What a Nanobody Needs to Bind a Bacterial Dehydratase

A lone tyrosine sits among the strand and loop residues of a site on hydroxymyristoyl-ACP dehydratase from Aquimarina, with aliphatic, polar and charged side chains around it. Our binder is a nanobody, whose loops CDR1, CDR2 and CDR3 face this surface.

Target sequence: MTTLSILKELPYQKPFLFVDRIIHVNEQQITGTYTFLEDEYFYKGHQKKEPVTPGFILIECMSQIGLVSLGIYLFRNELRDEPLGVAITDTNIHFYTSVLPGEKVTVISDKEYFKFNILKCKMVMYDSKQNLIAKGTITAKLTP

Starting nanobody: EVQLVESGGGLVQAGGSLRLSCVASGITNNFPYAAWYRQPPGNERDWVATISDDSTTYADSVKGRFTVSRDNAKNTLYLQMNSLEPEDTATYYCWDAIREIWGQGTLVTVSS

Here is the predicted structure of the unmutated complex.
């Protein structure tokens, strides 16, 4: 399965797609990137005078790159009638640095647990200057 | 401008050890995420090991024999390779995932 195939199988589209590229993927790890657009819909309301990427949008970006994309890869050899189902069950994310409009982020995710269709990943997010933006864990139930 | 330079490759007998280094130049930051890859003759690049902030991961073929580490003060990534086998013969590359740059590679030849 190619990294481009993973992008095609993502169950997201604009304006709620936060994956530009999958750089690397294997059974244990995935790395991908996204550049937040200057005109993303949420900047108009968050925060009124100085837009910044909401923390929950950063969590969604981390989930789309680090968990959902890896889940697609992990189920690559199974035939499916529908897109991979994903239900997030737990998040524990700490934030260190803000992400502004126009900034590129890199998400790196390590598989911590994958049993009984439950995927837990340890993730980190960096900006283009290698500053730590966020890190922690996300867990989801996957439905192939 | 950032460049990655690998060193420490060479010819070694099976069962021997080598330590590879990857030095980043033109930066003042450490390696928050980096990896080692290898390209056996006539083959594609294969993932070997990854180091991120507080974790390391390894390909099954090298687990227990190879150790990745770094020295943030020197902007240097290391790969300690022990119990080398002829199948480990490859050009070894370091990879900075955030900047999306590769080093030029260092050749490791393991003779039987």
């Amino acid at each position: 399965m190619t990294t481009l195939s993973i992008l095609k199988e993502l169950p997201y589209q604009k304006p709620f797609l936060f994956v530009d590229r999958i750089i690397h993927v294997n059974e244990q790890q995935i790395t991908g990137t996204y550049t937040f657009l200057e005109d993303e819909y949420f900047y108009k309301g968050h925060q009124k005078k100085e837009p910044v990427t909401p923390g929950f949008i950063l969590i969604e970006c981390m989930s789309q790159i680090g968990l959902v994309s890896l889940g697609i890869y992990l189920f690559r050899n199974e035939l499916r009638d529908e897109p991979l189902g994903v239900a997030i069950t737990d998040t524990n994310i700490h934030f260190y640095t803000s992400v502004l409009p126009g900034e590129k982020v890199t998400v790196i995710s390590d598989k911590e647990y994958f049993k009984f269709n439950i995927l837990k990943c340890k993730m980190v997010m960096y900006d283009s200057k290698q500053n730590l933006i966020a890190k922690g864990t996300i867990t989801a139930k996957l439905t192939p | 401008e950032v460049q990655l330079v690998e060193s420490g490759g060479g010819l070694v007998q099976a069962g021997g050890s080598l330590r590879l280094s990857c030095v980043a130049s033109g930066i003042t930051n450490n390696f928050p995420y980096a990896a080692w890859y290898r390209q056996p003759p006539g083959n594609e690049r294969d993932w070997v090991a990854t180091i991120s902030d507080d974790s390391t991961t390894y390909a099954d073929s090298v687990k227990g024999r190879f150790t990745v580490s770094r020295d943030n003060a020197k902007n240097t990534l290391y790969l300690q390779m022990n119990s080398l086998e002829p199948e480990d013969t490859a050009t070894y590359y370091c990879w900075d995932a955030i900047r999306e740059i590769w080093g030029q590679g260092t050749l490791v030849t393991v003779s039987s």

All structures and changes in binding described here are computational predictions, with no laboratory measurement behind them. Each candidate is built from the best design so far, called the reference, and compared with it. We begin with the starting nanobody, in which all three loops touch that tyrosine, target Tyr126.

1. Q: Binder Ala34, in CDR1, has no consistent contact with the target. What does Ala34→Met do? A: The mutation is predicted to be tolerated. Methionine finds no lasting partner either, which probably explains why little changes. The reference keeps alanine.

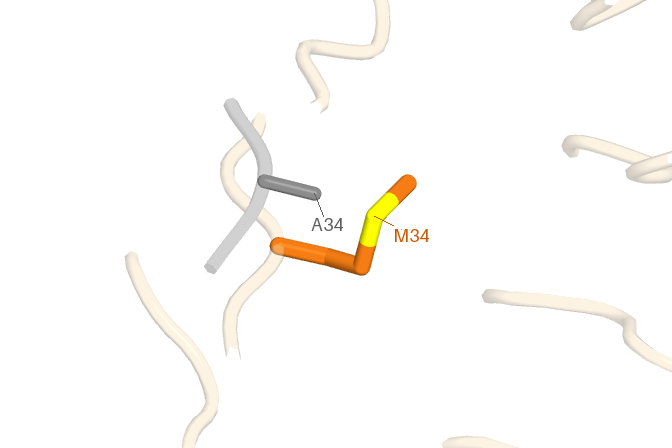
Ala34→Met, with the old side chain gray and the new one orange; target residues, blue in close-ups, are too distant to appear here. Each close-up shows one of several predicted models, with close polar atoms joined by dashes; a bond that most other predictions lack is treated as absent in the text.

2. Q: In CDR1, binder Tyr33 hydrogen-bonds to target Gln29 and Thr31 and rests against Ile108. Binder Asp53 (CDR2) and Asp96 (CDR3) hydrogen-bond to target Tyr126 and Gln130, respectively. What follows from combining Tyr33→Trp, Asp53→Arg and Asp96→Pro? A: This set is predicted to be severely damaging and is dropped. The nanobody can no longer be placed reliably. A larger ring, a reversed charge or a constrained backbone could each be responsible.

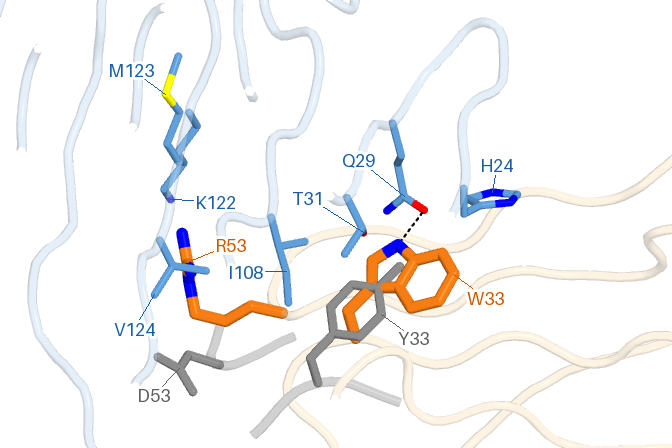
Tyr33→Trp and Asp53→Arg, with target residues including Gln29, Thr31, Ile108 and Lys122.

3. Q: Binder Ile98, in CDR3, nestles against target Thr106, Tyr126, Ser128 and Gln130. How does Ile98→Glu fare? A: It is predicted to be highly damaging, so isoleucine stays. No trustworthy arrangement of the complex emerges, plausibly because a carboxylate is costly to strip of water where a hydrocarbon used to sit.

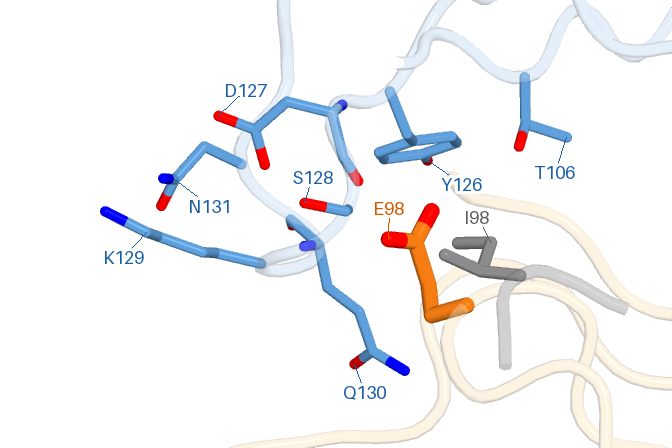
Ile98→Glu laid onto the reference's pose, near target Thr106, Tyr126, Ser128 and Gln130.

4. Q: Binder Arg99, in CDR3, lies against target Gln130 and hydrogen-bonds to it. What happens with Arg99→Lys? A: Lysine is predicted to be tolerated, and the reference stands. It only grazes Gln130, and binder Tyr33 loses its bond to target Thr31, suggesting that neither hydrogen bond is essential here.

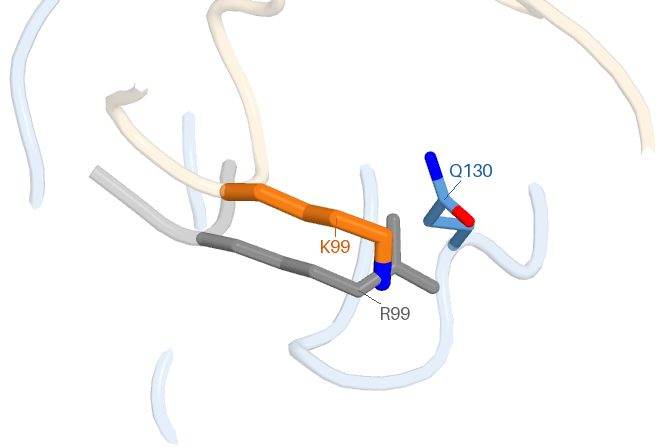
Arg99→Lys beside target Gln130.

5. Q: Binder Asn30 (CDR1) brushes target Gln130. In CDR2, binder Asp54 touches target Lys122 and forms a salt bridge with Lys135, while binder Thr57 skims target Gln29 and Asp110. What do Asn30→Gln, Asp54→Thr and Thr57→Asn do together? A: The trio is predicted to be tolerated, but is not adopted. Positions 30 and 57 keep their faint contacts, and the new threonine just reaches target Lys122 and Val124. The salt bridge appears dispensable, although the other mutations could mask its loss.

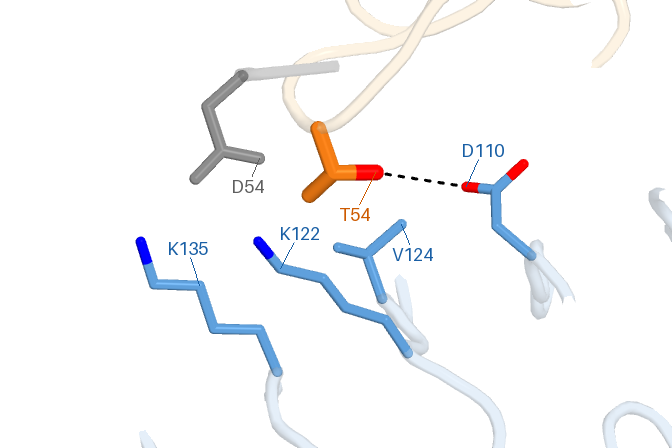
Asp54→Thr with target Asp110, Lys122, Val124 and Lys135.

6. Q: Return to binder Ile98, seated against target Thr106, Tyr126, Ser128 and Gln130. What is the effect of Ile98→Thr? A: The prediction is that it is damaging, and the reference is unchanged. The binding geometry becomes uncertain. Threonine branches like isoleucine but is shorter and polar, so it probably covers this patch less well.

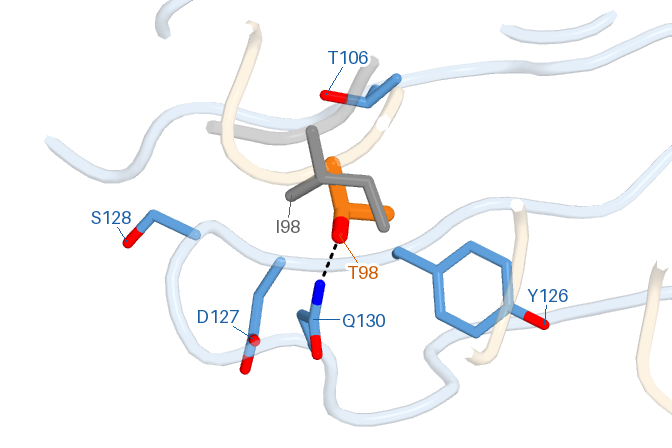
Ile98→Thr with target Thr106, Tyr126, Asp127, Ser128 and Gln130.

7. Q: What if Ile98→Arg offers those same target neighbours a long, positive side chain? A: Arginine is also predicted to be damaging and is discarded, again leaving no dependable model of the complex. With both charges and a small polar group disfavored, the position seems to prefer a compact hydrophobic residue.

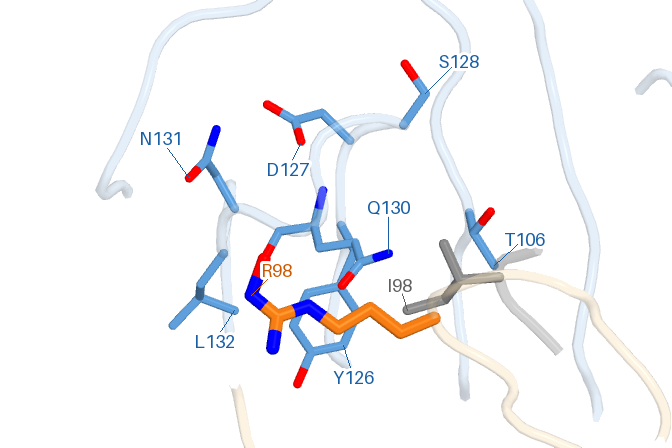
Ile98→Arg amid target residues including Thr106, Tyr126, Asp127 and Gln130.

8. Q: Binder Pro32, in CDR1, leans on target Tyr126 and Gln130. What does Pro32→Asn bring? A: It is predicted to be strongly advantageous, and this candidate becomes the reference. Asparagine stays against Tyr126, hydrogen-bonds to Gln130 through its own backbone, and also bonds to the backbone of Gln130. Binder Asn30 gains a bond to target Asn131, while binder Tyr33 gains contact with Tyr126 and a backbone bond to Gln130. In exchange, binder Tyr33 loses its bond to target Thr31, and binder Trp47 and Thr50 ease away from target Asn26 and Gln29. Proline is rigid and has no backbone NH, so replacing it probably lets CDR1 pair with the target loop.

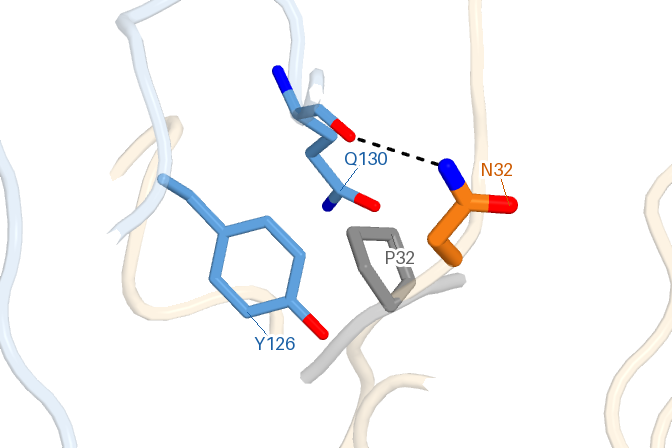
Pro32→Asn beside target Tyr126 and Gln130.

9. Q: Binder Asp54 still forms a salt bridge with target Lys135. How does Asp54→Ser compare? A: Serine is predicted to be tolerated, without displacing the reference. It lies against target Lys122 and bonds to it through the binder backbone. Binder Ser55 gains a bond to target Asp110, among other new contacts, but binder Ser52 loses its bond to target Tyr126 and binder Asp53 its bridge to Lys135. Gains and losses seem to cancel.

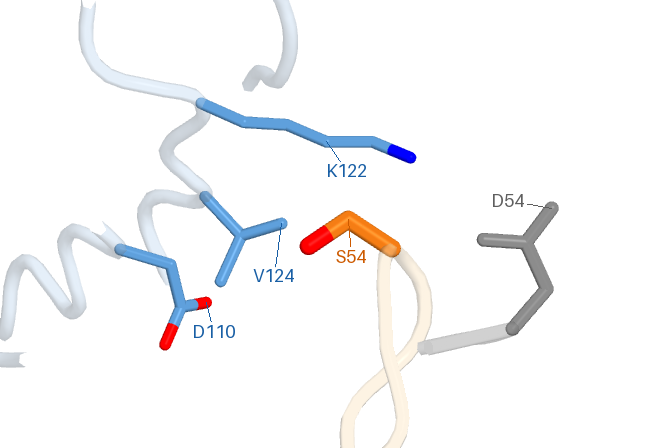
Asp54→Ser, with the old binder laid onto the new pose, near target Asp110, Lys122 and Val124.

10. Q: Binder Ala34 still lacks a steady target partner. What does Ala34→Met do with Asn32 nearby in CDR1? A: This time it is predicted to be damaging, and alanine remains. Methionine scarcely reaches target Gln130, while binder Ser52 and Asp53 lose their bonds to target Tyr126, and Asp53 its bridge to target Lys135. The rearranged interface may have less room for bulk, a reminder that tolerance depends on context.

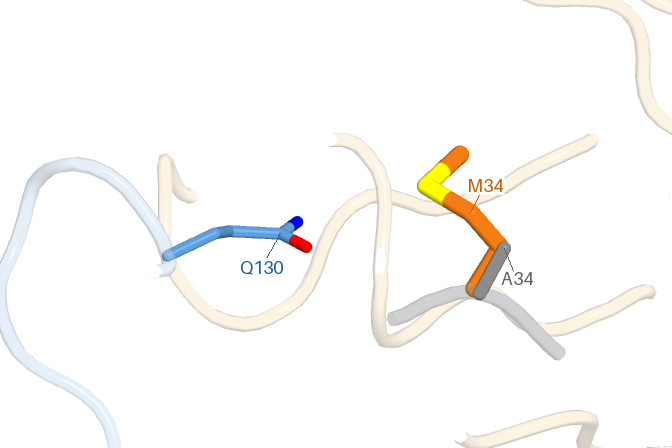
Ala34→Met with target Gln130.

11. Q: Binder Ser55, in CDR2, hydrogen-bonds to target Lys122. What comes of Ser55→Gly? A: Removing the side chain is predicted to be very damaging, so serine is retained. Glycine makes no stable contact, and binder Asn30, Tyr33 and Ser52 lose bonds to target Asn131, Gln130 and Tyr126, respectively. A missing hydroxyl and a looser backbone may together unsettle both loops.

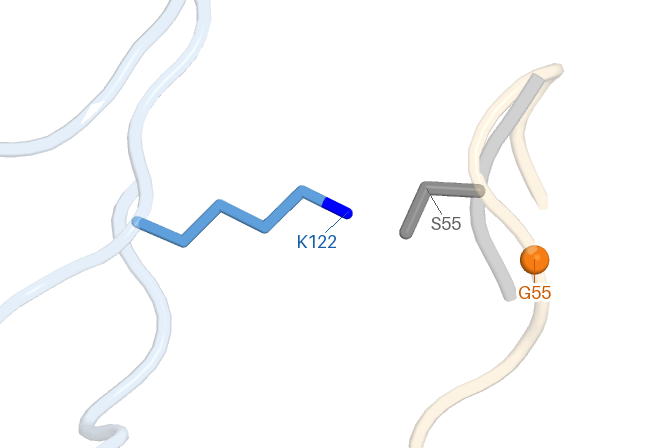
Ser55→Gly beside target Lys122.

12. Q: Binder Ser52, also in CDR2, hydrogen-bonds to target Tyr126. How does Ser52→Leu turn out? A: Leucine is predicted to be damaging and is not kept. It settles against target Ile108 and Val124, but the serine's bond is gone. Binder Tyr33 regains its bond to target Thr31 while losing its hold on Tyr126 and Gln130, and binder Asn30 loses its bond to target Asn131. Hydrophobic contact alone apparently cannot repay these losses.

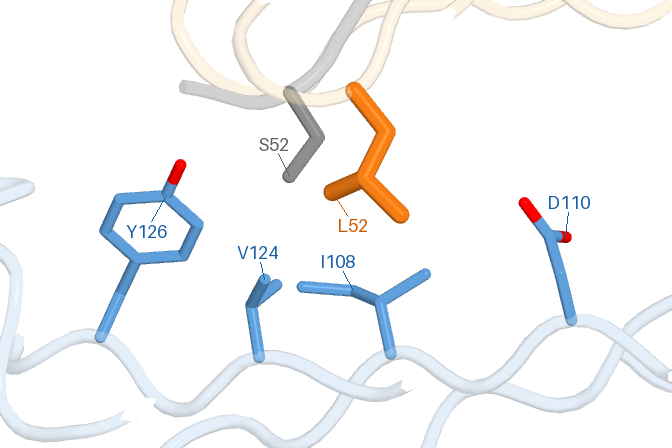
Ser52→Leu with target Ile108, Asp110, Val124 and Tyr126.

13. Q: Binder Asp53 bonds through its backbone to target Tyr126 and pairs its charge with target Lys135. What does Asp53→Gly change? A: Glycine here is predicted to be tolerated, leaving the reference in place. The salt bridge disappears but the backbone bond survives, which suggests that the main chain does the more useful work.

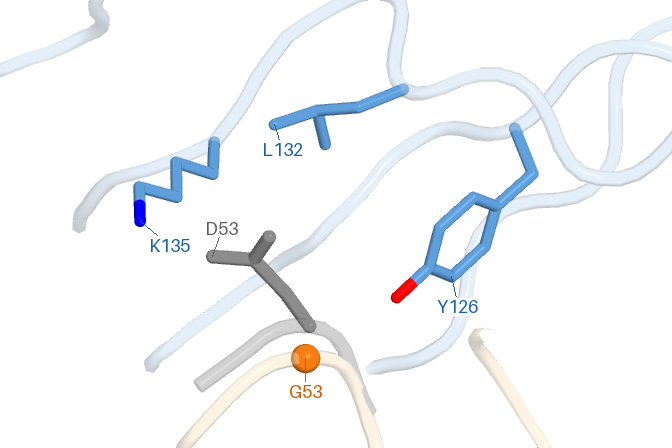
Asp53→Gly with target Tyr126, Leu132 and Lys135.

14. Q: Binder Asn30 touches target Gln130 and bonds to Asn131 and the backbone of Lys129. Binder Ser52 bonds to target Tyr126, and binder Arg99 rests on Gln130. What results from Asn30→Gln, Ser52→Tyr and Arg99→Gln? A: Together they are predicted to be advantageous, and all three enter the reference. The new tyrosine covers target Ile108, Asp110 and Val124 and hydrogen-bonds to Asp110, whereas both glutamines make only glancing contacts. Binder Asn32 adds a backbone bond to target Tyr126, and binder Tyr33 trades its bond to target Gln130 for one to Thr31. Tyrosine may supply the polar contact that leucine lacks, but this candidate does not isolate its contribution.

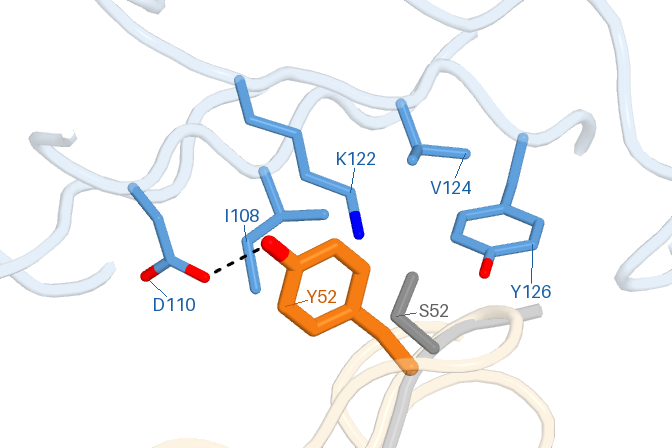
Ser52→Tyr with target Ile108, Asp110, Lys122, Val124 and Tyr126.

15. Q: Binder Gln30 grazes target Gln130, binder Asp53 engages target Tyr126 and Lys135, and binder Ile98 occupies its original patch. What about Gln30→Asp, Asp53→Glu and Ile98→Tyr? A: The combination is predicted to be severely damaging and is set aside. It yields no reliable placement on the target. Earlier candidates make the loss of isoleucine a suspect, though either acidic substitution could contribute.

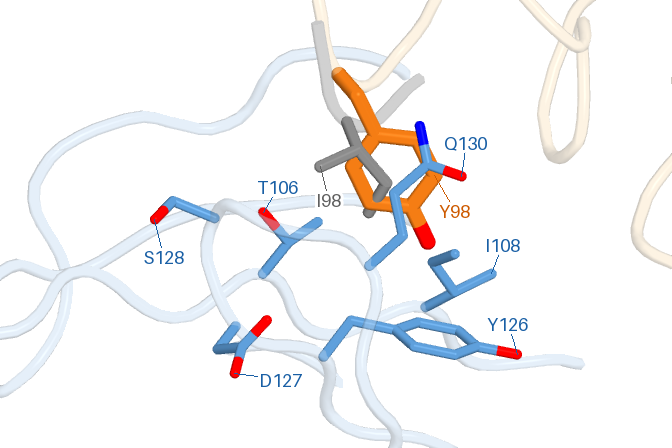
Ile98→Tyr near target residues including Thr106, Ile108, Tyr126 and Gln130.

16. Q: With binder Gln30 only brushing target Gln130, what does Gln30→Ile do alone? A: Isoleucine is predicted to be advantageous and joins the reference. Its own contact stays faint, but neighbouring binder Asn29 now meets Gln130 and bonds to the backbone of target Lys129. Binder Ile98 loses contact with target Thr106. The benefit may be indirect, with the branched side chain shaping CDR1.

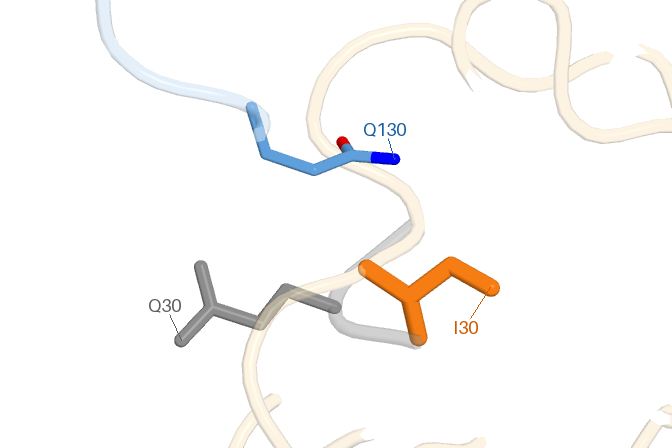
Gln30→Ile beside target Gln130.

17. Q: Binder Gln99 now hydrogen-bonds to the backbone of target Ser128. What happens when Gln99→Arg restores the starting residue? A: The reversal is predicted to be damaging, so glutamine stays. Arginine lacks that bond and only skims target Gln130. The shorter, neutral amide probably fits this loop better.

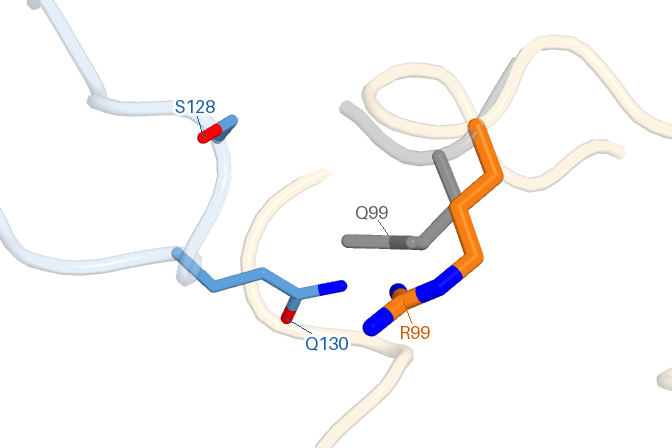
Gln99→Arg with target Ser128 and Gln130.

18. Q: Binder Ser55 retains its bond to target Lys122. How does Ser55→Gly fare in the present reference? A: Once more it is predicted to be damaging, though less dramatically, and is not adopted. Glycine has no lasting partner, binder Tyr33 separates from target Thr31, and binder Tyr52 lifts off target Ile108. Serine again seems to support contacts beyond its own.

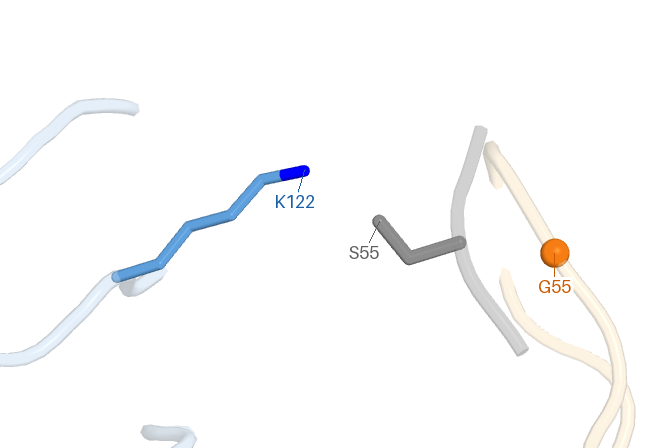
Ser55→Gly shown with target Lys122.

Candidate 16 is the best design overall and is predicted to bind far better than the start, with a confidently modelled interface. It carries Asn30→Ile, Pro32→Asn, Ser52→Tyr and Arg99→Gln.

Final nanobody: EVQLVESGGGLVQAGGSLRLSCVASGITNIFNYAAWYRQPPGNERDWVATIYDDSTTYADSVKGRFTVSRDNAKNTLYLQMNSLEPEDTATYYCWDAIQEIWGQGTLVTVSS

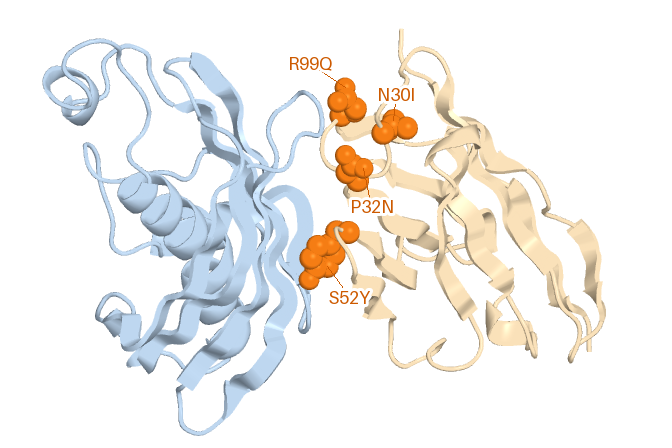
The whole final complex, with the target pale blue, the binder pale orange and side chains that differ from the start as orange spheres.

The predictions favor a binder that surrounds target Tyr126 and hydrogen-bonds to the backbone of the adjoining loop, from Ser128 to Gln130. On the binder, that means asparagine at 32, glutamine at 99 and a compact hydrophobic isoleucine at 98, with isoleucine at 30 apparently helping Asn29 reach the loop. Over the target's strands, they favor tyrosines at binder positions 33 and 52, each offering a ring and a hydroxyl, although neither is tested alone. Serine is preferred at 55, facing target Lys122. Binder Trp95 against target Ile23, and binder Glu100 paired with target Arg21 and Lys104, appear in both the starting and final models but remain untested.

The acidic side chains at binder positions 53 and 54 each look replaceable by a small residue. The predictions disfavor charged or small polar residues at 98, proline at 32, glycine at 55 and leucine at 52, along with methionine at 34 once Asn32 is present and arginine at 99 in the final interface.